Engineer: How does an antibody grip a site made largely of small side chains and backbone, with a phenylalanine and an aspartate among them? The target is subtilisin inhibitor 1 from the grass family, Poaceae.

Target sequence: MSTAKTSWPEVVGWPAAQAVTQVGTDRPDVAIEVLPSGTSVAPGFNRERVRVFFDGTGSVAATPVVG

Starting antibody Fv: VH: QVQLVQSGAEVKKPGASVKVSCKASGYTDTLHYDHWVRQAPGQGLEWMGRIYPSEGITKYAPRLQDRVTMTRDTSTSTVYMELSSLRSEDTAVYYCARLDLVNLMYYWGQGTTVTVSS VL: DVVMTQSPLSLPVTLGQPASISCKSSQSLLESNGNNYLHWFQQRPGQSPRRLIYKASNRDSGVPDRFSGSGSGTDFTLKISRVEAEDVGVYYCMQTIQDTRTFGQGTRLEIK

Computed backbone of the complex, before any changes:
Amino acid sequence: MSTAKTSWPEVVGWPAAQAVTQVGTDRPDVAIEVLPSGTSVAPGFNRERVRVFFDGTGSVAATPVVG
Amino acid sequence: QVQLVQSGAEVKKPGASVKVSCKASGYTDTLHYDHWVRQAPGQGLEWMGRIYPSEGITKYAPRLQDRVTMTRDTSTSTVYMELSSLRSEDTAVYYCARLDLVNLMYYWGQGTTVTVSS
Amino acid sequence: DVVMTQSPLSLPVTLGQPASISCKSSQSLLESNGNNYLHWFQQRPGQSPRRLIYKASNRDSGVPDRFSGSGSGTDFTLKISRVEAEDVGVYYCMQTIQDTRTFGQGTRLEIK
Repeated sequence: MSTAKTSWPEVVGWPAAQAVTQVGTDRPDVAIEVLPSGTSVAPGFNRERVRVFFDGTGSVAATPVVG
Repeated sequence: QVQLVQSGAEVKKPGASVKVSCKASGYTDTLHYDHWVRQAPGQGLEWMGRIYPSEGITKYAPRLQDRVTMTRDTSTSTVYMELSSLRSEDTAVYYCARLDLVNLMYYWGQGTTVTVSS
Repeated sequence: DVVMTQSPLSLPVTLGQPASISCKSSQSLLESNGNNYLHWFQQRPGQSPRRLIYKASNRDSGVPDRFSGSGSGTDFTLKISRVEAEDVGVYYCMQTIQDTRTFGQGTRLEIK
């Protein structure tokens, strides 16, 4: 398995907490931030962070990516 | 359902404040997204706002944003809604509603009656 | 400012017959991801509300299949194929297209 995974398009539409589990399994080295869609976040790139944004139904709203 | 338990009924005078609590019991605490919704006698539902307790992030209905504050206590798995400068039209049943981010199910509190009378 | 308008506001129905409730929004609830951010709630007499349908047409867990939702954009419909006594209550549509939420005025379903 490549340790370079940086994008999780497959989790869009999943329950947010299940997507967090998948990201953590694939990349145990990243910190995961779980946030409501539309939340303002600090600018900048972080190679050890994945943000998971969820919509009003609790589903992942956009592809989580390293950054 | 016994999942969310709200604090008891309140009677307040105009100009006072009320703080309603909502506590989960009987299940493992998971990531969740909590809403407050009220219903005046004989009226429909009005969304008041929500809180994401993990980060303390809030959003309020524009009509209420100057008077409502939502907070949490993560150590007790409790969320609070405080409404200030009460008016008679704030007389309503206040519900908390929790969206569980694991299973996407909504759980509702039993409602808290707040009566504002002079 | 998304306004949700329901019709009818009062819906007397004979037991066993179908029921249909309309919800119209002042703005499109369809996002570029293909989802309609319109949801349906039921409130039985004396009870807390309960979500029935999310994203226009998806039934929540435990909701009987006689409930269905349809529509897109600004026009949405909740249907009950055969009304049962337990269906008495008030039905609300709600939008989540914006960061805020707004409910429709409610439709009171009664058995006549």

Analyst: It has to fit nonpolar surfaces while satisfying the polar groups it covers. Initially, the heavy chain meets the target around V34, P36 and F54, along P15 to Q18, and at T57 and G58. Light Y37 and light K55 engage target D55. Numbering is sequential along each chain. All structures and binding effects here are computed estimates that experiments would have to confirm.

Engineer: With that as the reference, what happens to binding if we go with heavy I57V + heavy L99Y?

Analyst: Predicted binding gets much weaker. In the reference, heavy I57 in CDR-H2 grazes target L35, P36 and T39, and heavy L99 in CDR-H3 rests against target T57. The new design has no reliable placement on the target, so neither change can be singled out.

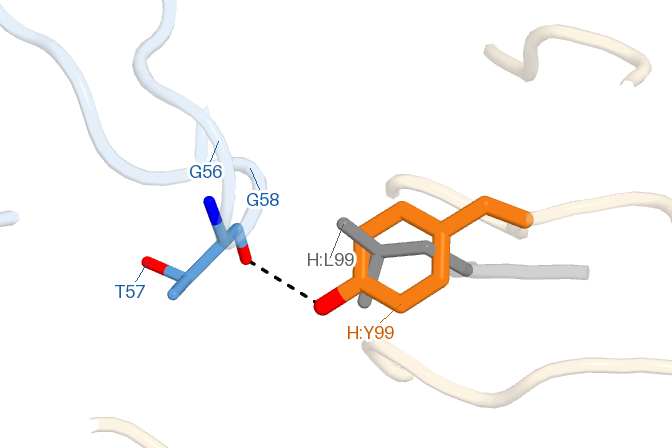
Heavy L99Y is shown with the old side chain in gray, the new one in orange, and target G56, T57 and G58 in blue. Each close-up shows one of several predicted models, with close polar atoms joined by dashes; some don't hold up in repeat predictions, and the text doesn't count them.

Engineer: Say whether heavy L31K raises binding.

Analyst: It doesn't; it lowers predicted binding. Heavy L31 in CDR-H1 lies against target V34, whereas lysine finds no lasting partner. Losing that nonpolar contact probably outweighs a new one between heavy L99 and target G58.

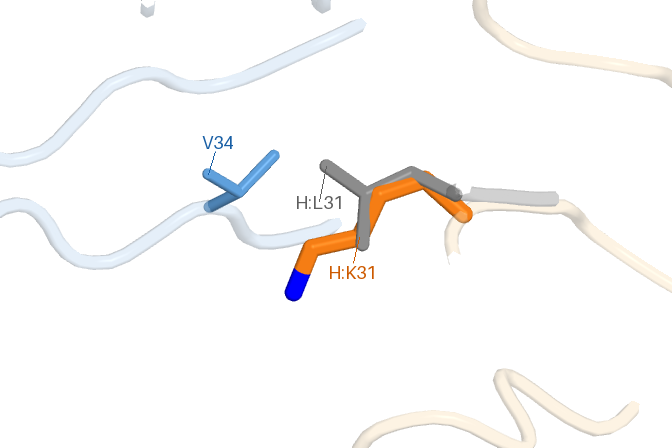
Heavy L31K is shown with target V34.

Engineer: What is your verdict on heavy L99K: a help, a hindrance, or neither?

Analyst: A large predicted hindrance. The leucine touches target T57, but with lysine no dependable complex emerges. A charge may be costly to bury here.

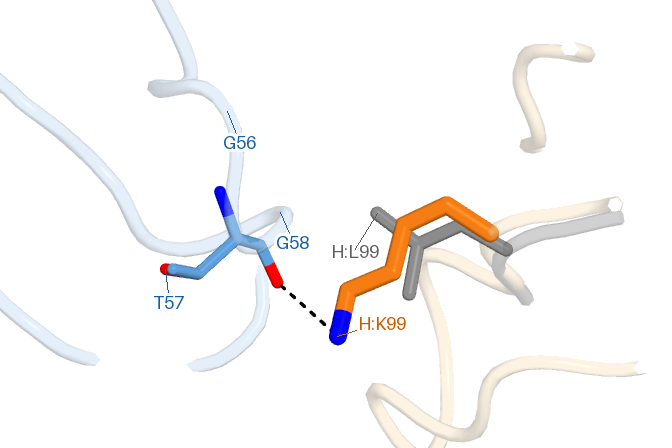
Heavy L99K is shown with target G56, T57 and G58.

Engineer: What happens with heavy R50F + heavy L99Y?

Analyst: Modelled binding gets weaker. Heavy F50 in CDR-H2 loses the arginine's faint contact with target P36. Heavy Y99 still touches target T57 and adds a hydrogen bond to its backbone, while heavy L31 reaches target A17. However, heavy Y33 leaves target P36, and backbone hydrogen bonds from heavy L101 to target A16 and from heavy V102 to target Q18 disappear. The pair may shift CDR-H3 out of position.

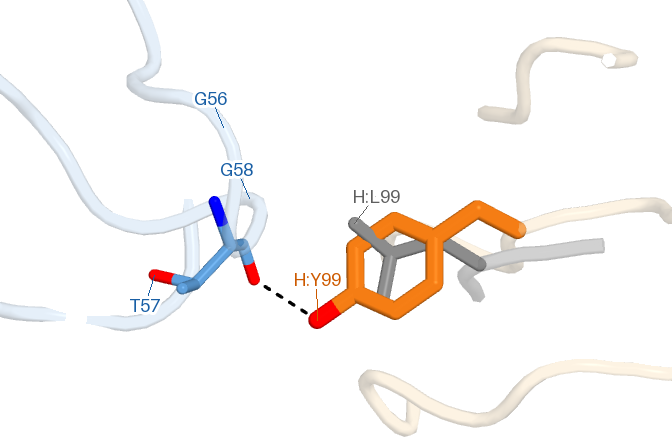
Heavy L99Y is shown with target G56, T57 and G58.

Engineer: Say whether heavy Y52F + heavy M105E raises binding.

Analyst: It does in the prediction, and this design becomes the reference. Without the hydroxyl, heavy F52 in CDR-H2 gives up a hydrogen bond to the backbone of target V34, but its ring still covers target V34, P36 and F54. Heavy L31 gains contact with target A17, and heavy L101 with target A16. Heavy position 105 in CDR-H3 has no steady target contact before or after, though it could act indirectly, so the credit belongs to the pair.

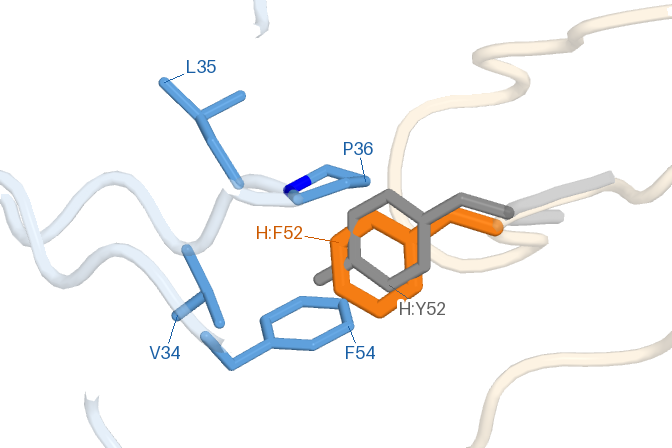
Heavy Y52F is shown with target V34, L35, P36 and F54.

Engineer: Is heavy L104I a help, a hindrance, or neither?

Analyst: A major hindrance to computed binding. Either side chain at this CDR-H3 position meets target P15 and G58, and light K55 even gains a hydrogen bond to target S59, so the contacts don't explain it. Isoleucine branches closer to the backbone, which might strain the loop.

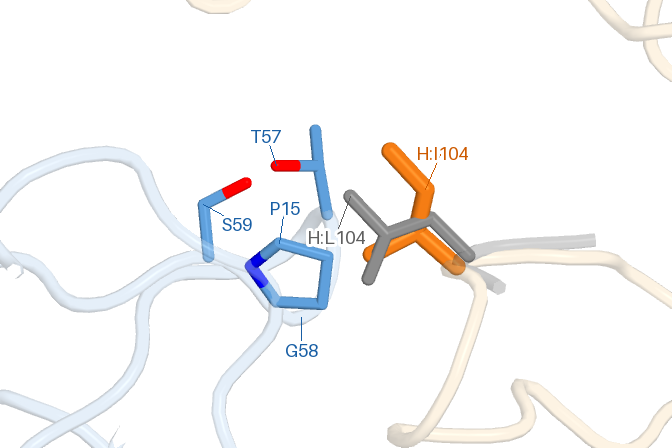
Heavy L104I is shown with target P15, T57, G58 and S59.

Engineer: What happens if we go with heavy F52I?

Analyst: Binding is predicted to weaken. Phenylalanine spans target V34, P36 and F54, while isoleucine reaches only P36. Both are hydrophobic, so the ring's breadth seems to matter.

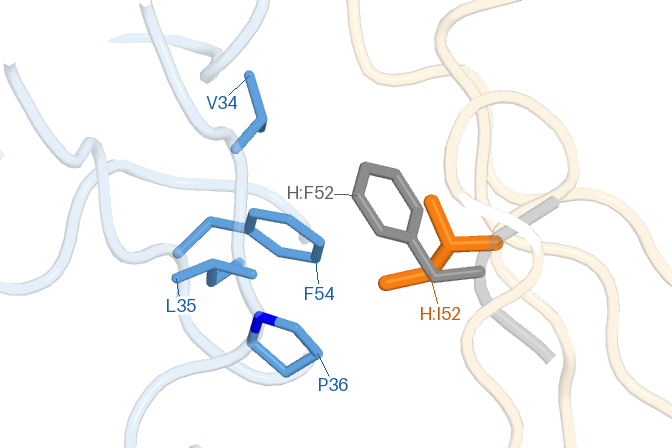
Heavy F52I is shown with target V34, L35, P36 and F54.

Engineer: Say whether heavy R50L + heavy V102I raises binding.

Analyst: It doesn't; expected binding falls. Heavy I102 in CDR-H3 keeps valine's contact with target A17 and its backbone hydrogen bond to target Q18. Heavy L50 loses the slight touch on target P36, while heavy E55 and heavy I57 settle against target L35 and P36, respectively. These contacts offer no clear cause for the drop.

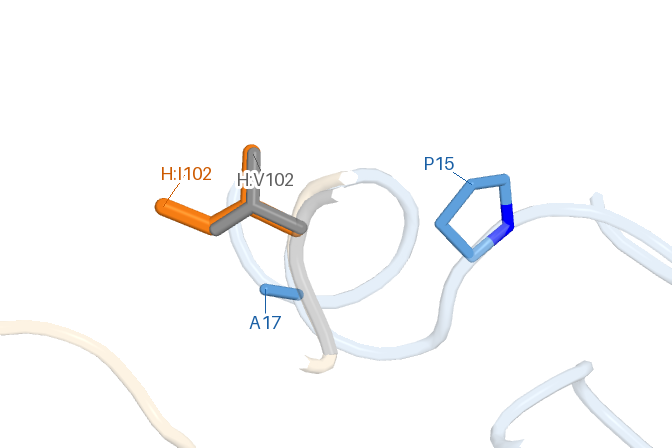
Heavy V102I is shown with target P15 and A17.

Engineer: Your verdict on light R101H: help, hindrance, or neither?

Analyst: Neither, really; predicted binding is about the same, and the reference stays. Light R101 in CDR-L3 only brushes target G56, and histidine makes no stable contact, so there is apparently little to lose in this design.

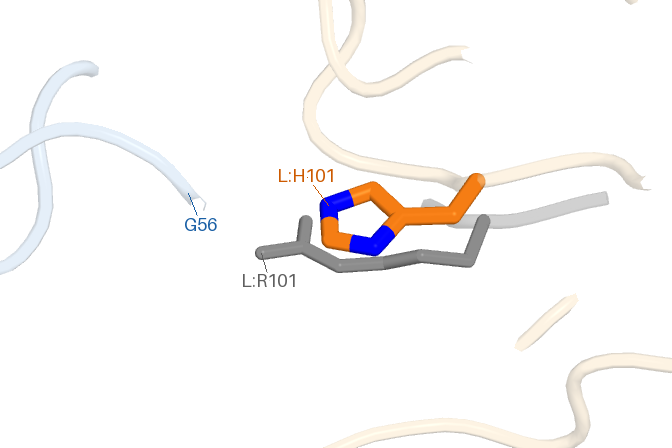
Light R101H is shown with target G56.

Engineer: What happens to binding with light T96N?

Analyst: It improves in the prediction, so the change joins the reference. The threonine in CDR-L3 skims target G56, and asparagine skims both G56 and T57. An amide may suit this polar loop, although such faint contacts don't fully explain the gain.

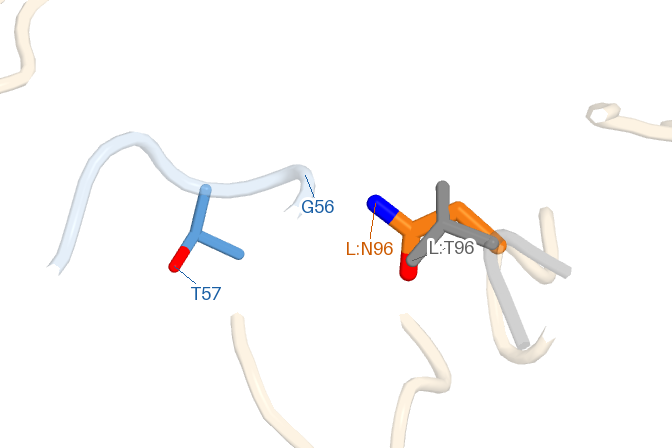
Light T96N is shown with target G56 and T57.

Engineer: Say whether heavy L101V raises binding.

Analyst: It doesn't; it sharply lowers predicted binding. Heavy L101 in CDR-H3 hydrogen-bonds backbone to backbone with target A16 and A17, and nestles against target A16, F54 and G58. Valine yields no trustworthy bound structure. Being shorter, it may be unable to fill that space while keeping the backbone aligned.

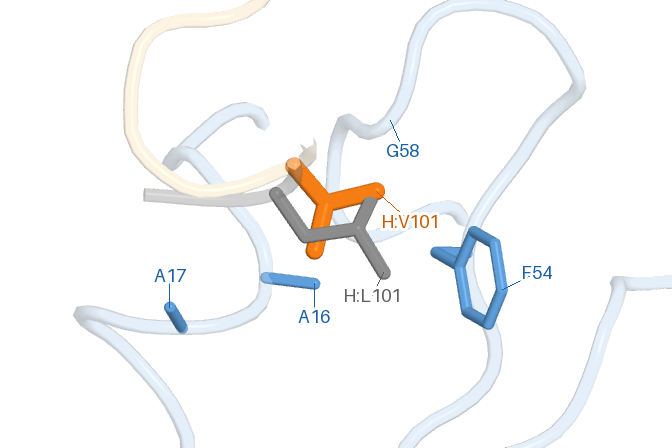
Heavy L101V is shown with target A16, A17, F54 and G58.

Engineer: Does heavy L101V + light R101P help, hinder, or do neither?

Analyst: It greatly hinders modelled binding, leaving the placement uncertain. In the current reference, light R101 hydrogen-bonds to the backbone of target G56, which a proline side chain cannot do. But replacing heavy L101 with valine is already very damaging alone, so proline's share is unknown.

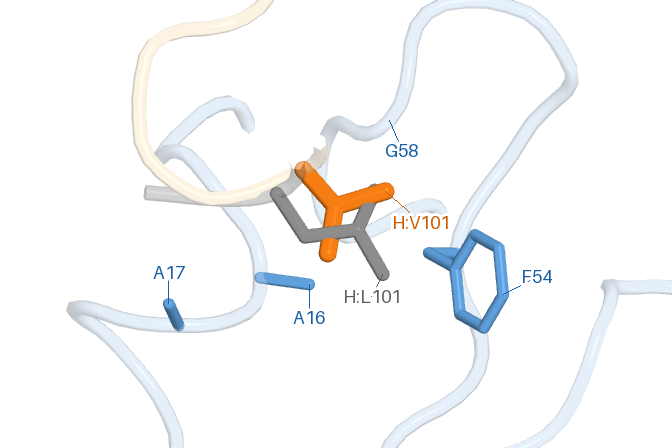
Heavy L101V is shown with target A16, A17, F54 and G58.

Engineer: What happens with heavy R50D + heavy E55D?

Analyst: Computed binding gets weaker. Heavy R50 now rests on target P36, and the short, oppositely charged aspartate loses that contact. Heavy position 55, also in CDR-H2, just grazes target V34 and L35 either way. Losing arginine is the likelier cause, but these designs don't isolate it.

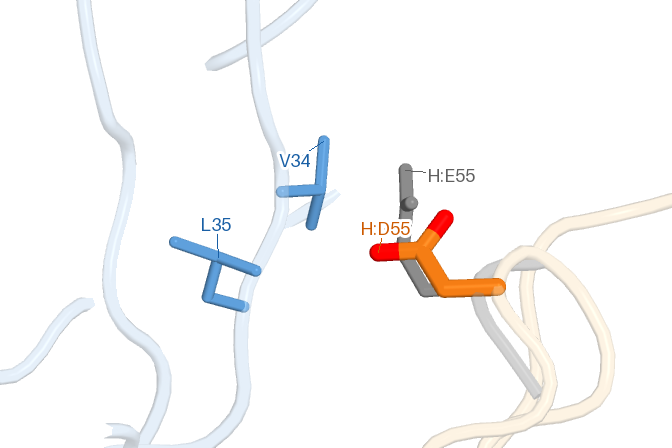
Heavy E55D is shown with target V34 and L35.

Engineer: Say whether heavy Y33L + heavy V102E raises binding.

Analyst: It does, by prediction, and both changes enter the reference. Heavy L33 in CDR-H1 keeps tyrosine's contact with target F54 but lets go of target P36. Heavy E102, like valine, touches target A17 and retains the backbone hydrogen bond to target Q18, a kind of bond that needs no particular side chain. No new contact explains the gain, and neither change can claim it alone.

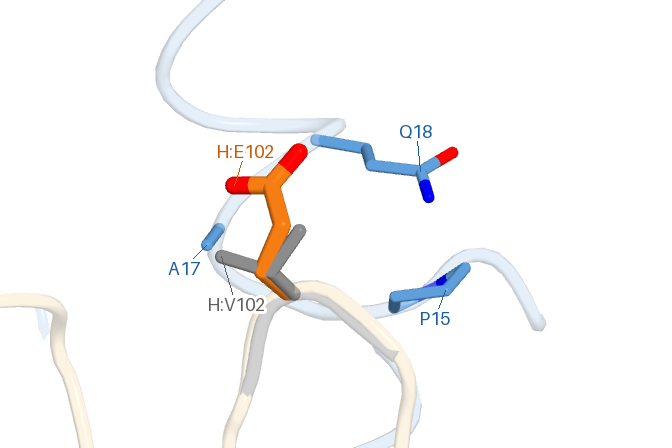
Heavy V102E is shown with target P15, A17 and Q18.

Engineer: What is your verdict on heavy H32P + heavy L101V?

Analyst: A severe predicted hindrance, with no convincing bound arrangement. Heavy H32 has no steady target contact, though proline could distort CDR-H1. Disturbing heavy L101's fit against target A16, F54 and G58 may be enough by itself.

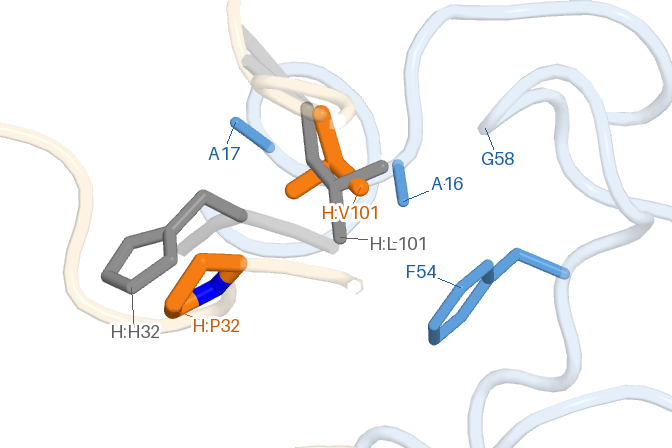
Heavy L101V and heavy H32P are shown with target A16, A17, F54 and G58.

Engineer: What happens if we go with heavy F52S + heavy L101N?

Analyst: Expected binding gets far weaker, and the antibody cannot be placed reliably. Both original side chains lean on target F54. Serine and asparagine are polar and probably cover that hydrophobic patch poorly, though their effects can't be separated.

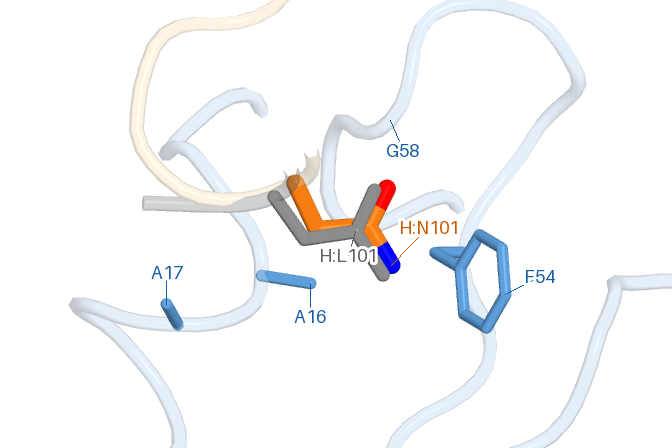
Heavy L101N is shown with target A16, A17, F54 and G58.

Engineer: Say whether heavy L101E + light H39N raises binding.

Analyst: It doesn't; predicted binding drops steeply. Heavy E101 keeps leucine's backbone bonds and its contacts with target A16, F54 and G58. Light N39 in CDR-L1 loses histidine's faint touch on target T57, and light K55 loses a hydrogen bond to that residue, while heavy L104 gains contact with target T57 and light N96 with target G56. One plausible cost is stripping water from a carboxylate in a nonpolar spot, though the light change may contribute.

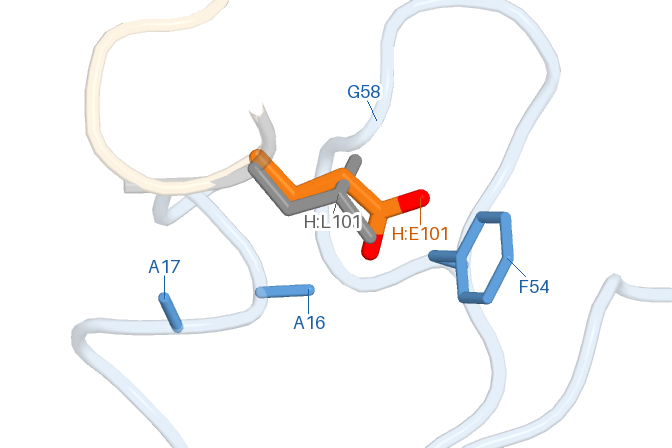
Heavy L101E is shown with target A16, A17, F54 and G58.

Engineer: And heavy L101V alone on the current reference: help, hindrance, or neither?

Analyst: A large hindrance to modelled binding. Valine still touches target A16, F54 and G58, but the backbone hydrogen bonds with target A16 and A17 are gone. Heavy L33 also leaves target F54, and heavy E102 loses its bond to target Q18. This suggests that the shorter side chain reaches its place only by pulling the loop out of alignment.

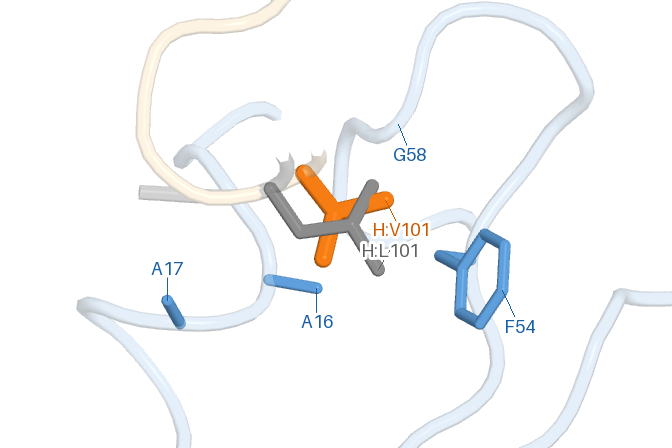
Heavy L101V is shown with target A16, A17, F54 and G58.

Engineer: Which design comes out best overall?

Analyst: The one carrying heavy Y33L + heavy Y52F + heavy V102E + heavy M105E + light T96N. It is predicted to bind far better than the start, and its interface is modelled with confidence.

Final sequence: VH: QVQLVQSGAEVKKPGASVKVSCKASGYTDTLHLDHWVRQAPGQGLEWMGRIFPSEGITKYAPRLQDRVTMTRDTSTSTVYMELSSLRSEDTAVYYCARLDLENLEYYWGQGTTVTVSS VL: DVVMTQSPLSLPVTLGQPASISCKSSQSLLESNGNNYLHWFQQRPGQSPRRLIYKASNRDSGVPDRFSGSGSGTDFTLKISRVEAEDVGVYYCMQNIQDTRTFGQGTRLEIK

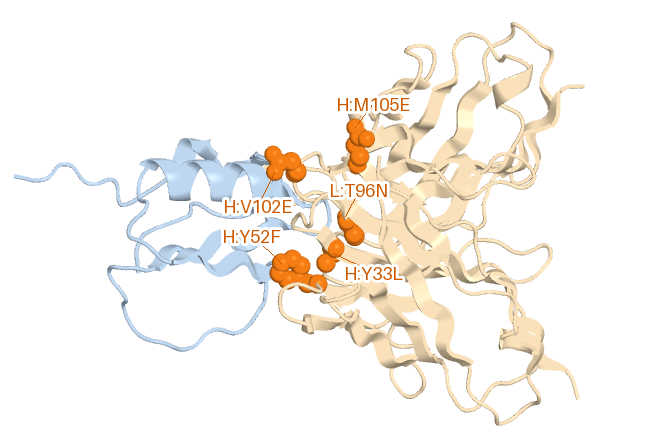
The whole final complex is shown with the target in pale blue, the binder in pale orange, and side chains that differ from the start as orange spheres.

Engineer: So what does this target want from a binder?

Analyst: The predictions favor closely fitted nonpolar side chains around an aligned CDR-H3 backbone. That means leucine at heavy 101, against target F54 and G58 and backbone-bonded to target A16 and A17, with leucines at heavy 99 on target T57 and heavy 104 on target P15 and G58. They also favor an aromatic ring at heavy 52 across target V34, P36 and F54, and leucine at heavy 31. On the polar side, light Y37 and light K55 meet target D55, and light R101 bonds to the backbone of target G56. Asparagine is favored at light 96, while heavy F52 with E105 and heavy L33 with E102 are supported as improvements only in pairs.

They disfavor lysine at heavy 31 or 99, and side chains that branch near the backbone: valine at heavy 101 and isoleucine at heavy 52 or 104. Replacing heavy R50, or putting tyrosine at heavy 99 or a polar residue at heavy 101, also looks unfavorable, though that evidence comes only from combined changes.